# Side-chain edits in a minibinder against an Hpt domain-containing protein

The target was an Hpt domain-containing protein with the sequence: MGSIHSDPRQLPLLDYHQLETFAVIGVADYLRLLTEVIEDIPKQMDQIRAAIQEGNVPQILARAHGLRGLVAYFGCVAMTESLAQLEKQEHFPPAQATAIHAELQSVWQQSLAALNAWQQSLPSSSP

The starting design was a 63-residue minibinder: SELERLREELEERAEQLLDNFDEAREELEGEGFSEVDENAAAAALEKNRRYMRRARRILRRLA

The two are predicted to dock like this:
Amino acid sequence: MGSIHSDPRQLPLLDYHQLETFAVIGVADYLRLLTEVIEDIPKQMDQIRAAIQEGNVPQILARAHGLRGLVAYFGCVAMTESLAQLEKQEHFPPAQATAIHAELQSVWQQSLAALNAWQQSLPSSSP
Amino acid sequence: SELERLREELEERAEQLLDNFDEAREELEGEGFSEVDENAAAAALEKNRRYMRRARRILRRLA
Repeated sequence: MGSIHSDPRQLPLLDYHQLETFAVIGVADYLRLLTEVIEDIPKQMDQIRAAIQEGNVPQILARAHGLRGLVAYFGCVAMTESLAQLEKQEHFPPAQATAIHAELQSVWQQSLAALNAWQQSLPSSSP
Repeated sequence: SELERLREELEERAEQLLDNFDEAREELEGEGFSEVDENAAAAALEKNRRYMRRARRILRRLA
């Protein structure tokens, strides 16, 4: 039965309405910005891991919040939820740094794969 | 038009997120970071704010 769309645990990887808006807008500067953001996301995840390893809770929260806003704007729903859950944690034991990064990386890799598949379904890019 | 509506929708989302960033930044700036850690965290927040401001500016040029 398909009436679980309001269940937070069943959120999609991507907001395809927003991605279709990006495709309709199609301005080169906007696509370039998206490319820069995609390349920066793994770097920001590494910085979160490092902050956890250092036990620096304020830096963990600042970096997670910044990344959450960034991925939310570009329609990465699952990443947004994962980072929101990280921001709600009361404690960040340094021993959990690898596991937290692996969880973020897993969601990001699925999100990136979905982005690539979506992009491949669009009309071909310019010469 | 439909394009104008979609553009406004993305612009409104960007405005909401920028407001949320401002609130979070103010909260974290009062927490007594070391100078090195405070600078790194502030830079990450500002960089992400700049991405969103660029998106909003590009969308406004389409109006």

All structures and changes in binding described here were predicted by computation, and none was measured in the laboratory.

(1) The first mutant carried L3F, near the start of binder helix 1, where Leu3 lay against target Val24 and Ile25. This variant was predicted to bind better than the starting design and was kept. Phe3 touched the same two residues, so the gain may have come from a larger hydrophobic side chain covering this nonpolar patch more fully.

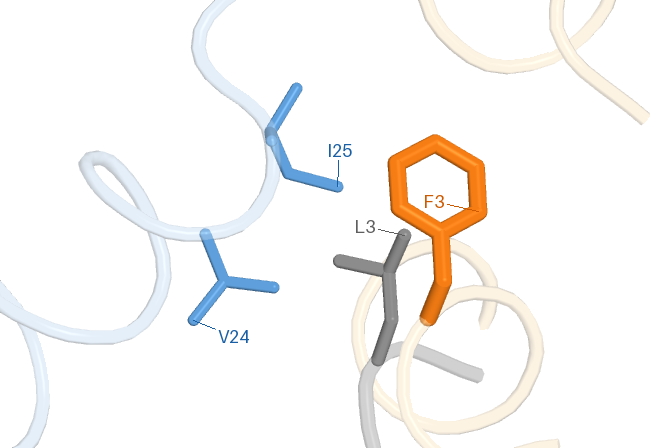
The L3F edit beside target Val24 and Ile25, with the old side chain in gray, the new one in orange and target residues in blue. Throughout, dashed lines are the polar contacts of just the one model drawn; the description keeps to bonds found in a majority of the models.

(2) N48F replaced an asparagine in binder helix 2 that formed hydrogen bonds with target Gln44 and the backbone of Gly66. The modelled interaction was far weaker than that of the best design so far, and the edit was discarded. The mutant could not be placed reliably on the target. A phenyl ring can make neither hydrogen bond, and it was probably also too bulky to sit so near the target backbone.

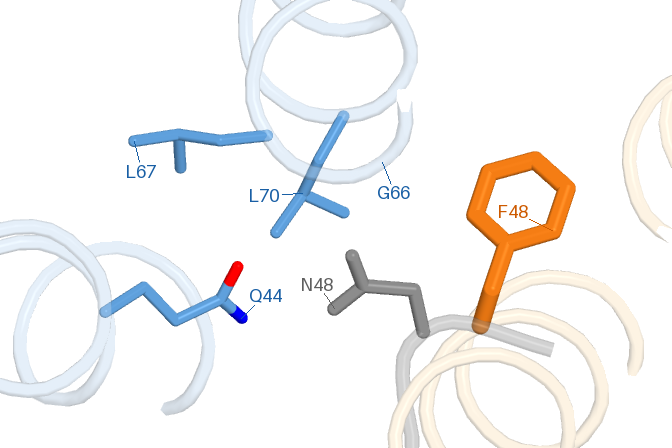
N48F laid onto the earlier design's pose, with target Gln44, Gly66, Leu67 and Leu70.

(3) L10I altered binder helix 1, where Leu10 contacted target Thr21, Phe22 and Tyr73 and shared a backbone hydrogen bond with Tyr73. Compared with the best design so far, predicted binding was far worse, and leucine was retained. Ile10 still reached Phe22 and Tyr73 but lost both Thr21 and the hydrogen bond. Branching closer to the backbone may have disturbed the fit of the helix in this particular sequence context.

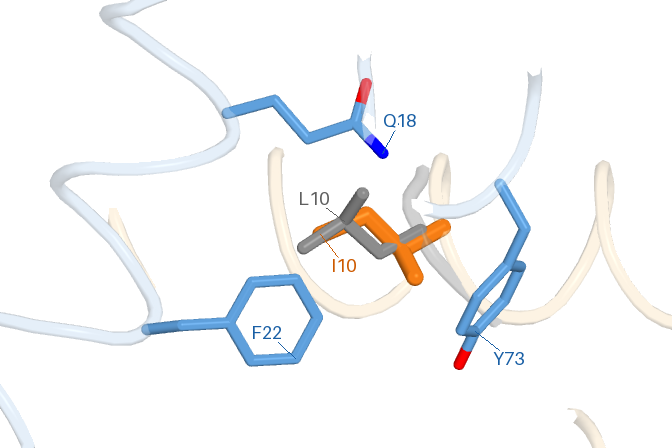
L10I with the old binder laid onto the new pose, showing target Gln18, Phe22 and Tyr73.

(4) L10F exchanged the same binder leucine, set among target Thr21, Phe22 and Tyr73, for an aromatic residue. The prediction marked it as likely to be highly detrimental to binding relative to the best design so far, and it was rejected. No dependable bound arrangement emerged, leaving the new contacts unknown. The ring plausibly needed more room than this site offered.

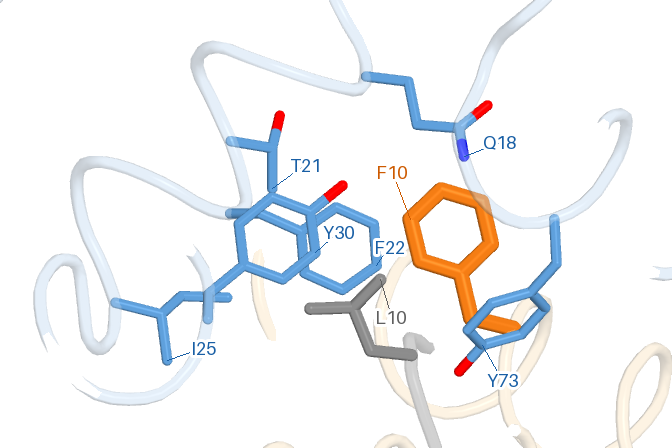
L10F among target Gln18, Thr21, Phe22, Ile25, Tyr30 and Tyr73.

(5) A14R put a long, charged side chain in binder helix 1, where Ala14 rested on target Tyr73. As modelled, the edit probably left the binder holding less tightly than the best design so far, and it was not kept. The binder shifted, with Arg14 now meeting target Ile25. Binder Leu10 gained target Val24, and Leu17 gained Gln18 and Thr21, but binder Phe3, Leu6 and Leu10 parted from target Ile25, Thr21 and Phe22, respectively. Arginine apparently could not fit where a methyl group had faced the tyrosine.

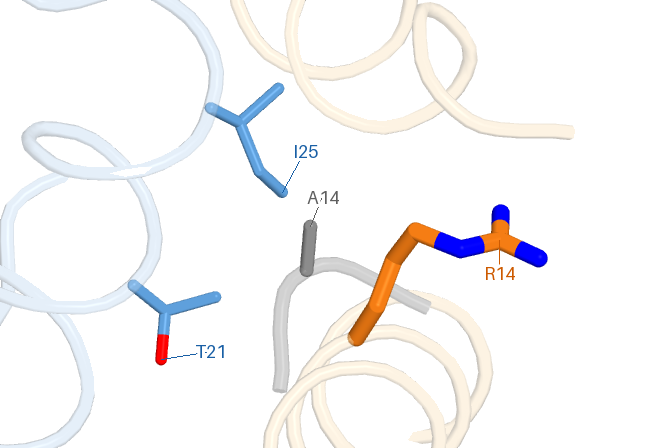
A14R with the old binder laid onto the new pose, showing target Thr21 and Ile25.

(6) L17V shortened a side chain in binder helix 1 that had touched target Gly69 and Tyr73. The variant was computed to bind better than the best design so far, and L3F+L17V was carried forward. Val17 retained only Gly69 in this model, while new contacts joined binder Phe21 to target Gly69, and binder Asp37 and Ala41 to target Pro58. The smaller residue may have allowed both helices to settle more closely against the target.

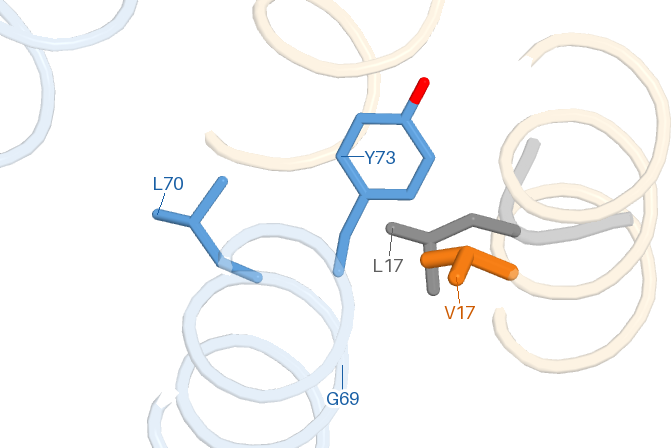
L17V beside target Gly69, Leu70 and Tyr73.

(7) L45W enlarged the residue in binder helix 2 that sat against target Ala62. The predicted interaction lost strength against the best design so far, so the edit was dropped. Trp45 stayed on Ala62 and hydrogen-bonded to its backbone, and binder Met52 reached target Phe74. However, binder Arg13, Phe21 and Asp37 lost their respective contacts with target Gln18, His65 and Pro58. Accommodating the indole seemed to cost more across the interface than the local bond returned.

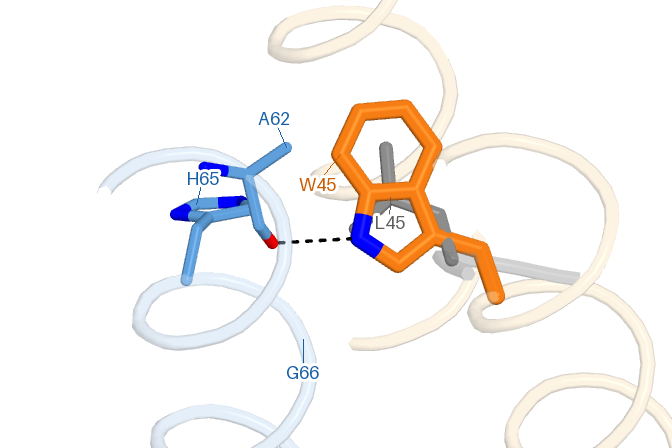
L45W beside target Ala62, His65 and Gly66.

(8) F21N substituted a small amide for the ring in binder helix 1 that covered target His65, Gly66 and Gly69. In the computed comparison with the best design so far, the mutant came out worse and was set aside. Asn21 only grazed Gly66, binder Asp37 and Ala41 left target Pro58, and binder Ala55 left target Tyr73. Glycines leave a helix surface flat and open, which a broad ring probably covered better than a short polar group could.

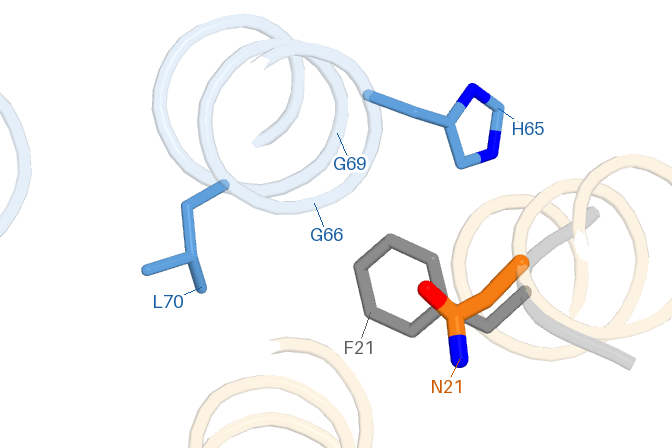
F21N with target His65, Gly66, Gly69 and Leu70.

(9) A55V added bulk in binder helix 2, where Ala55 touched target Tyr73. It was predicted to be neutral for binding relative to the best design so far, and was not adopted. Val55 kept Tyr73 and also reached target Leu33. There appeared to be room for a slightly larger nonpolar group, although the added contact brought no evident benefit.

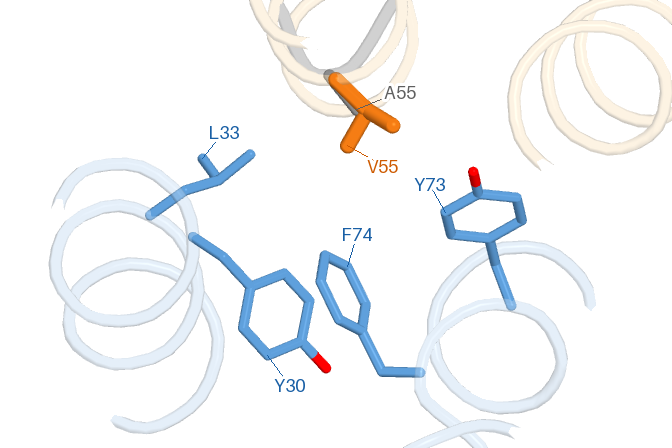
A55V among target Tyr30, Leu33, Tyr73 and Phe74.

(10) I58K introduced a positive charge late in binder helix 2, where Ile58 lay against target Asp29 and Tyr30. The mutant was expected to bind about as tightly as the best design so far, and isoleucine stayed. Lys58 touched both residues but formed no salt bridge with Asp29. Its hydrocarbon stem presumably stood in for isoleucine, with the charge adding little.

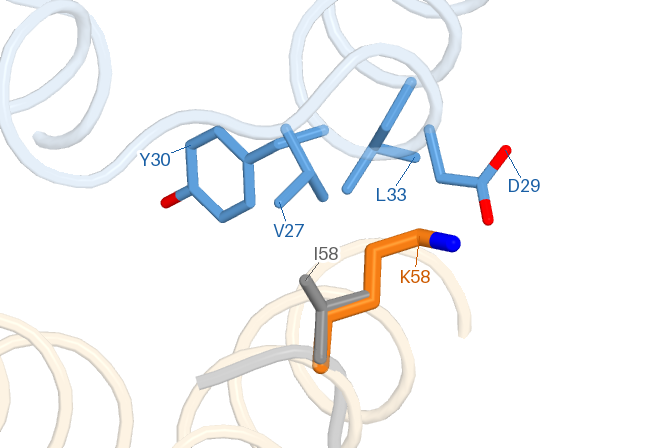
I58K with target Val27, Asp29, Tyr30 and Leu33.

(11) L45K placed a charged residue in binder helix 2, at the leucine that contacted target Ala62. This variant was predicted to bind far worse than the best design so far and was dropped. Lys45 found no stable partner, and the binder moved. Binder Tyr51, Met52 and Ala55 picked up target Phe74, Gly69 and Phe22, respectively, while Phe3 lost target Ile25, Leu6 lost Thr21, and Leu10 lost its backbone hydrogen bond to Tyr73. Together with L45W, this suggested that the surface at Ala62 suited a medium-sized hydrophobic residue and offered nothing to offset burying a charge.

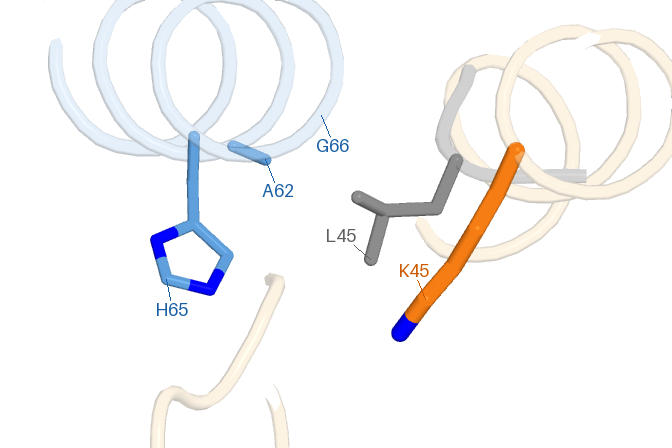
L45K beside target Ala62, His65 and Gly66.

(12) L6Y changed a leucine early in binder helix 1 that touched target Thr21 and Val24. The modelled interaction kept roughly the strength of the best design so far, and the edit was not carried forward. Tyr6 preserved both contacts and added target His17. Meanwhile, binder Glu2 came near the likewise negative target Glu20, and binder Ala55 lost target Tyr73. These small gains and costs may have cancelled.

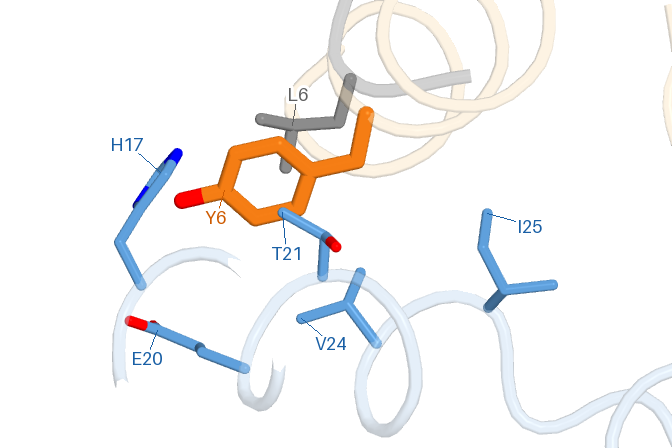
L6Y with target His17, Glu20, Thr21, Val24 and Ile25.

(13) K47R swapped one basic residue for another in binder helix 2, where Lys47 formed a salt bridge with target Asp40. Set against the best design so far, predicted binding was about equivalent, and lysine remained. Arg47 maintained the bridge and also pressed against Asp40, but lay near the positive target Lys43. Elsewhere, binder Arg54 approached target Arg32, and binder Asp37 lost target Pro58. Either cation seemed adequate, with any benefit from added packing perhaps offset by repulsion.

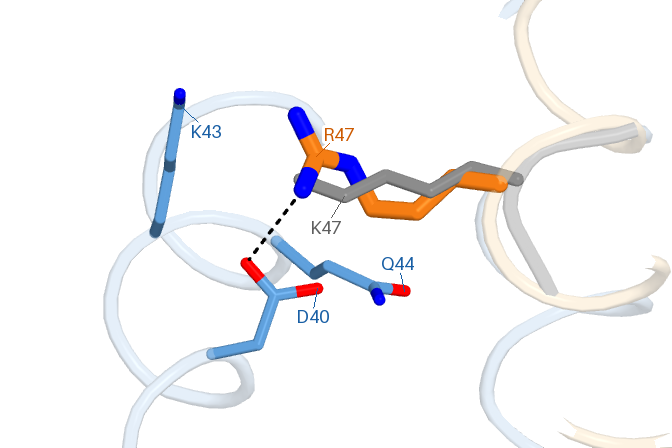
K47R beside target Asp40, Lys43 and Gln44.

(14) L10I was made in the L3F+L17V background, where binder Leu10 touched target Thr21, Phe22 and Tyr30 and had a backbone hydrogen bond to Tyr73. By prediction, it was likely neutral for binding relative to the best design so far, and it was not adopted. Ile10 preserved all these interactions and added target Ile25. Only L17V distinguished this mutant from the third, in which the same edit had fared far worse. The shorter residue at binder position 17 may have seated helix 1 so that either isomer could fit.

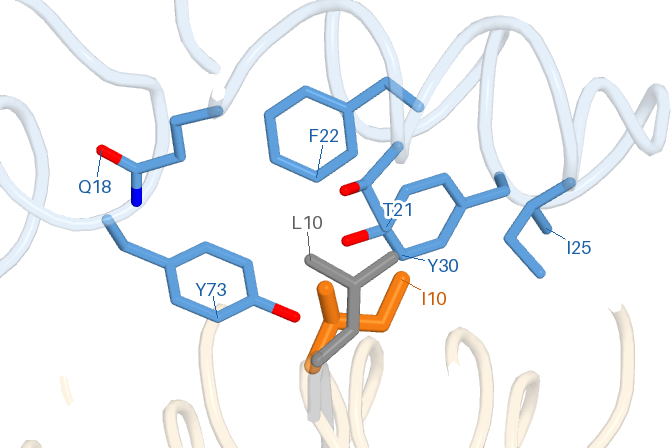
L10I among target Gln18, Thr21, Phe22, Ile25, Tyr30 and Tyr73.

(15) A24K lengthened a residue in binder helix 1 that rested against target His65. According to the model, the edit probably left the binder gripping more tightly than the best design so far, and it was kept. Lys24 remained on His65 and formed a salt bridge with target Glu87, while Phe33 in the binder loop gained target Val57. Reaching an acidic group beyond the range of alanine was the likeliest source of the gain, which came despite binder Arg54 drawing near the like charge of target Arg32.

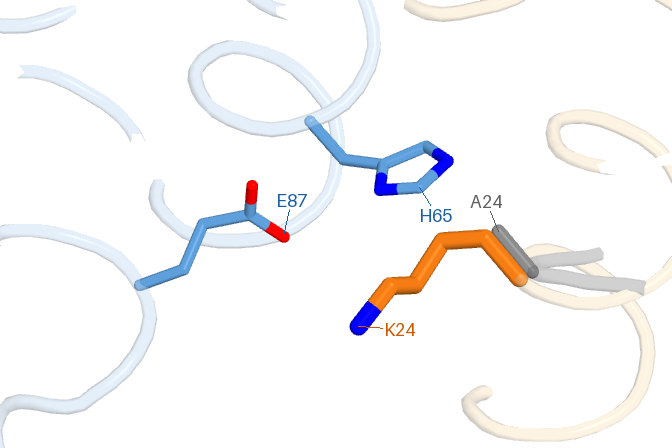
A24K beside target His65 and Glu87.

(16) R13A truncated an arginine in binder helix 1 that lay along target Gln18 and Tyr73 and hydrogen-bonded to the Tyr73 backbone. The variant showed no real gain or loss in predicted binding against the best design so far, and arginine was retained. Ala13 touched only Tyr73. The lost interactions may have been worth little once the cost of immobilizing a long, flexible side chain was paid.

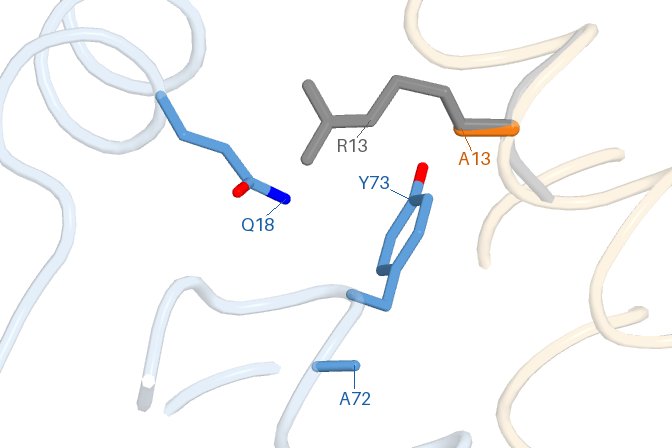
R13A with target Gln18, Ala72 and Tyr73.

(17) N48F was made in the L3F+L17V+A24K background, where binder Asn48 hydrogen-bonded to target Gln44 and the Gly66 backbone while nestling against Gly66 and Leu70. The computed interaction lost a great deal of strength against the best design so far, and the edit was rejected. As with the second mutant, no trustworthy placement on the target was found. The agreement between backgrounds suggested a need for a compact polar residue, although lost hydrogen bonds and added bulk could not be separated as causes.

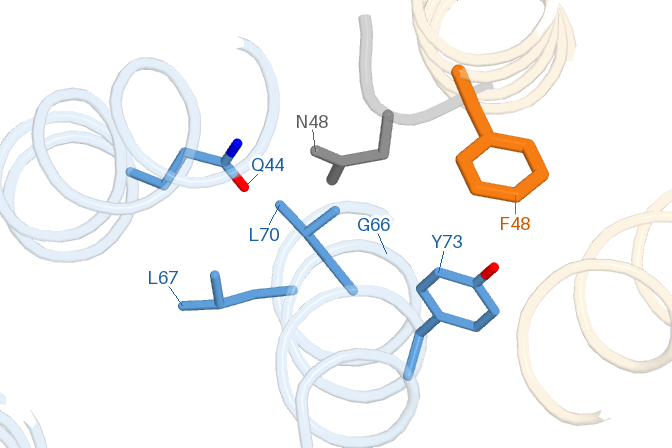
N48F laid onto the earlier design's pose, with target Gln44, Gly66, Leu67, Leu70 and Tyr73.

The best design overall was L3F+L17V+A24K, which had a confidently modelled interface and was predicted to bind far better than the starting design. Its sequence was: SEFERLREELEERAEQVLDNFDEKREELEGEGFSEVDENAAAAALEKNRRYMRRARRILRRLA

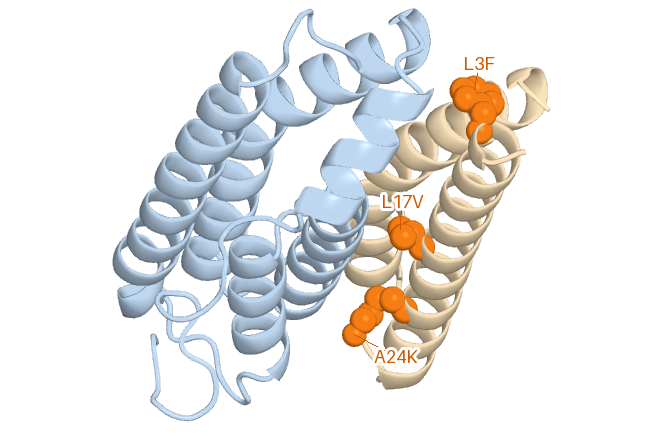
The whole final complex, with the target in pale blue, the binder in pale orange and the side chains of L3F+L17V+A24K as orange spheres.

Taken together, the predictions favored two binder helices fitted closely against the target surface running from Ala62 through Gly66 and Gly69 to Tyr73. In this core, the preferred binder residues were a small alanine at position 14, a compact valine at 17, an aromatic ring at 21, a medium-sized hydrophobic leucine at 45 and a hydrogen-bonding asparagine at 48. Binder position 10 suited leucine, with isoleucine tolerated only alongside Val17. Toward the edges, the predictions favored phenylalanine at binder position 3, by target Ile25, and lysine at 24, within reach of target Glu87. Binder Tyr51 and Arg54 also engaged target Asp40 and Glu36, respectively, but were never edited, so their importance remained untested.

Binder positions 6, 13, 47, 55 and 58 each accepted the one substitution tried without clear predicted benefit, even where it added a contact. The changes to avoid, on these predictions, were large aromatic residues at binder positions 10, 45 and 48, long positive side chains at 14 and 45, and a small polar residue in place of the ring at 21.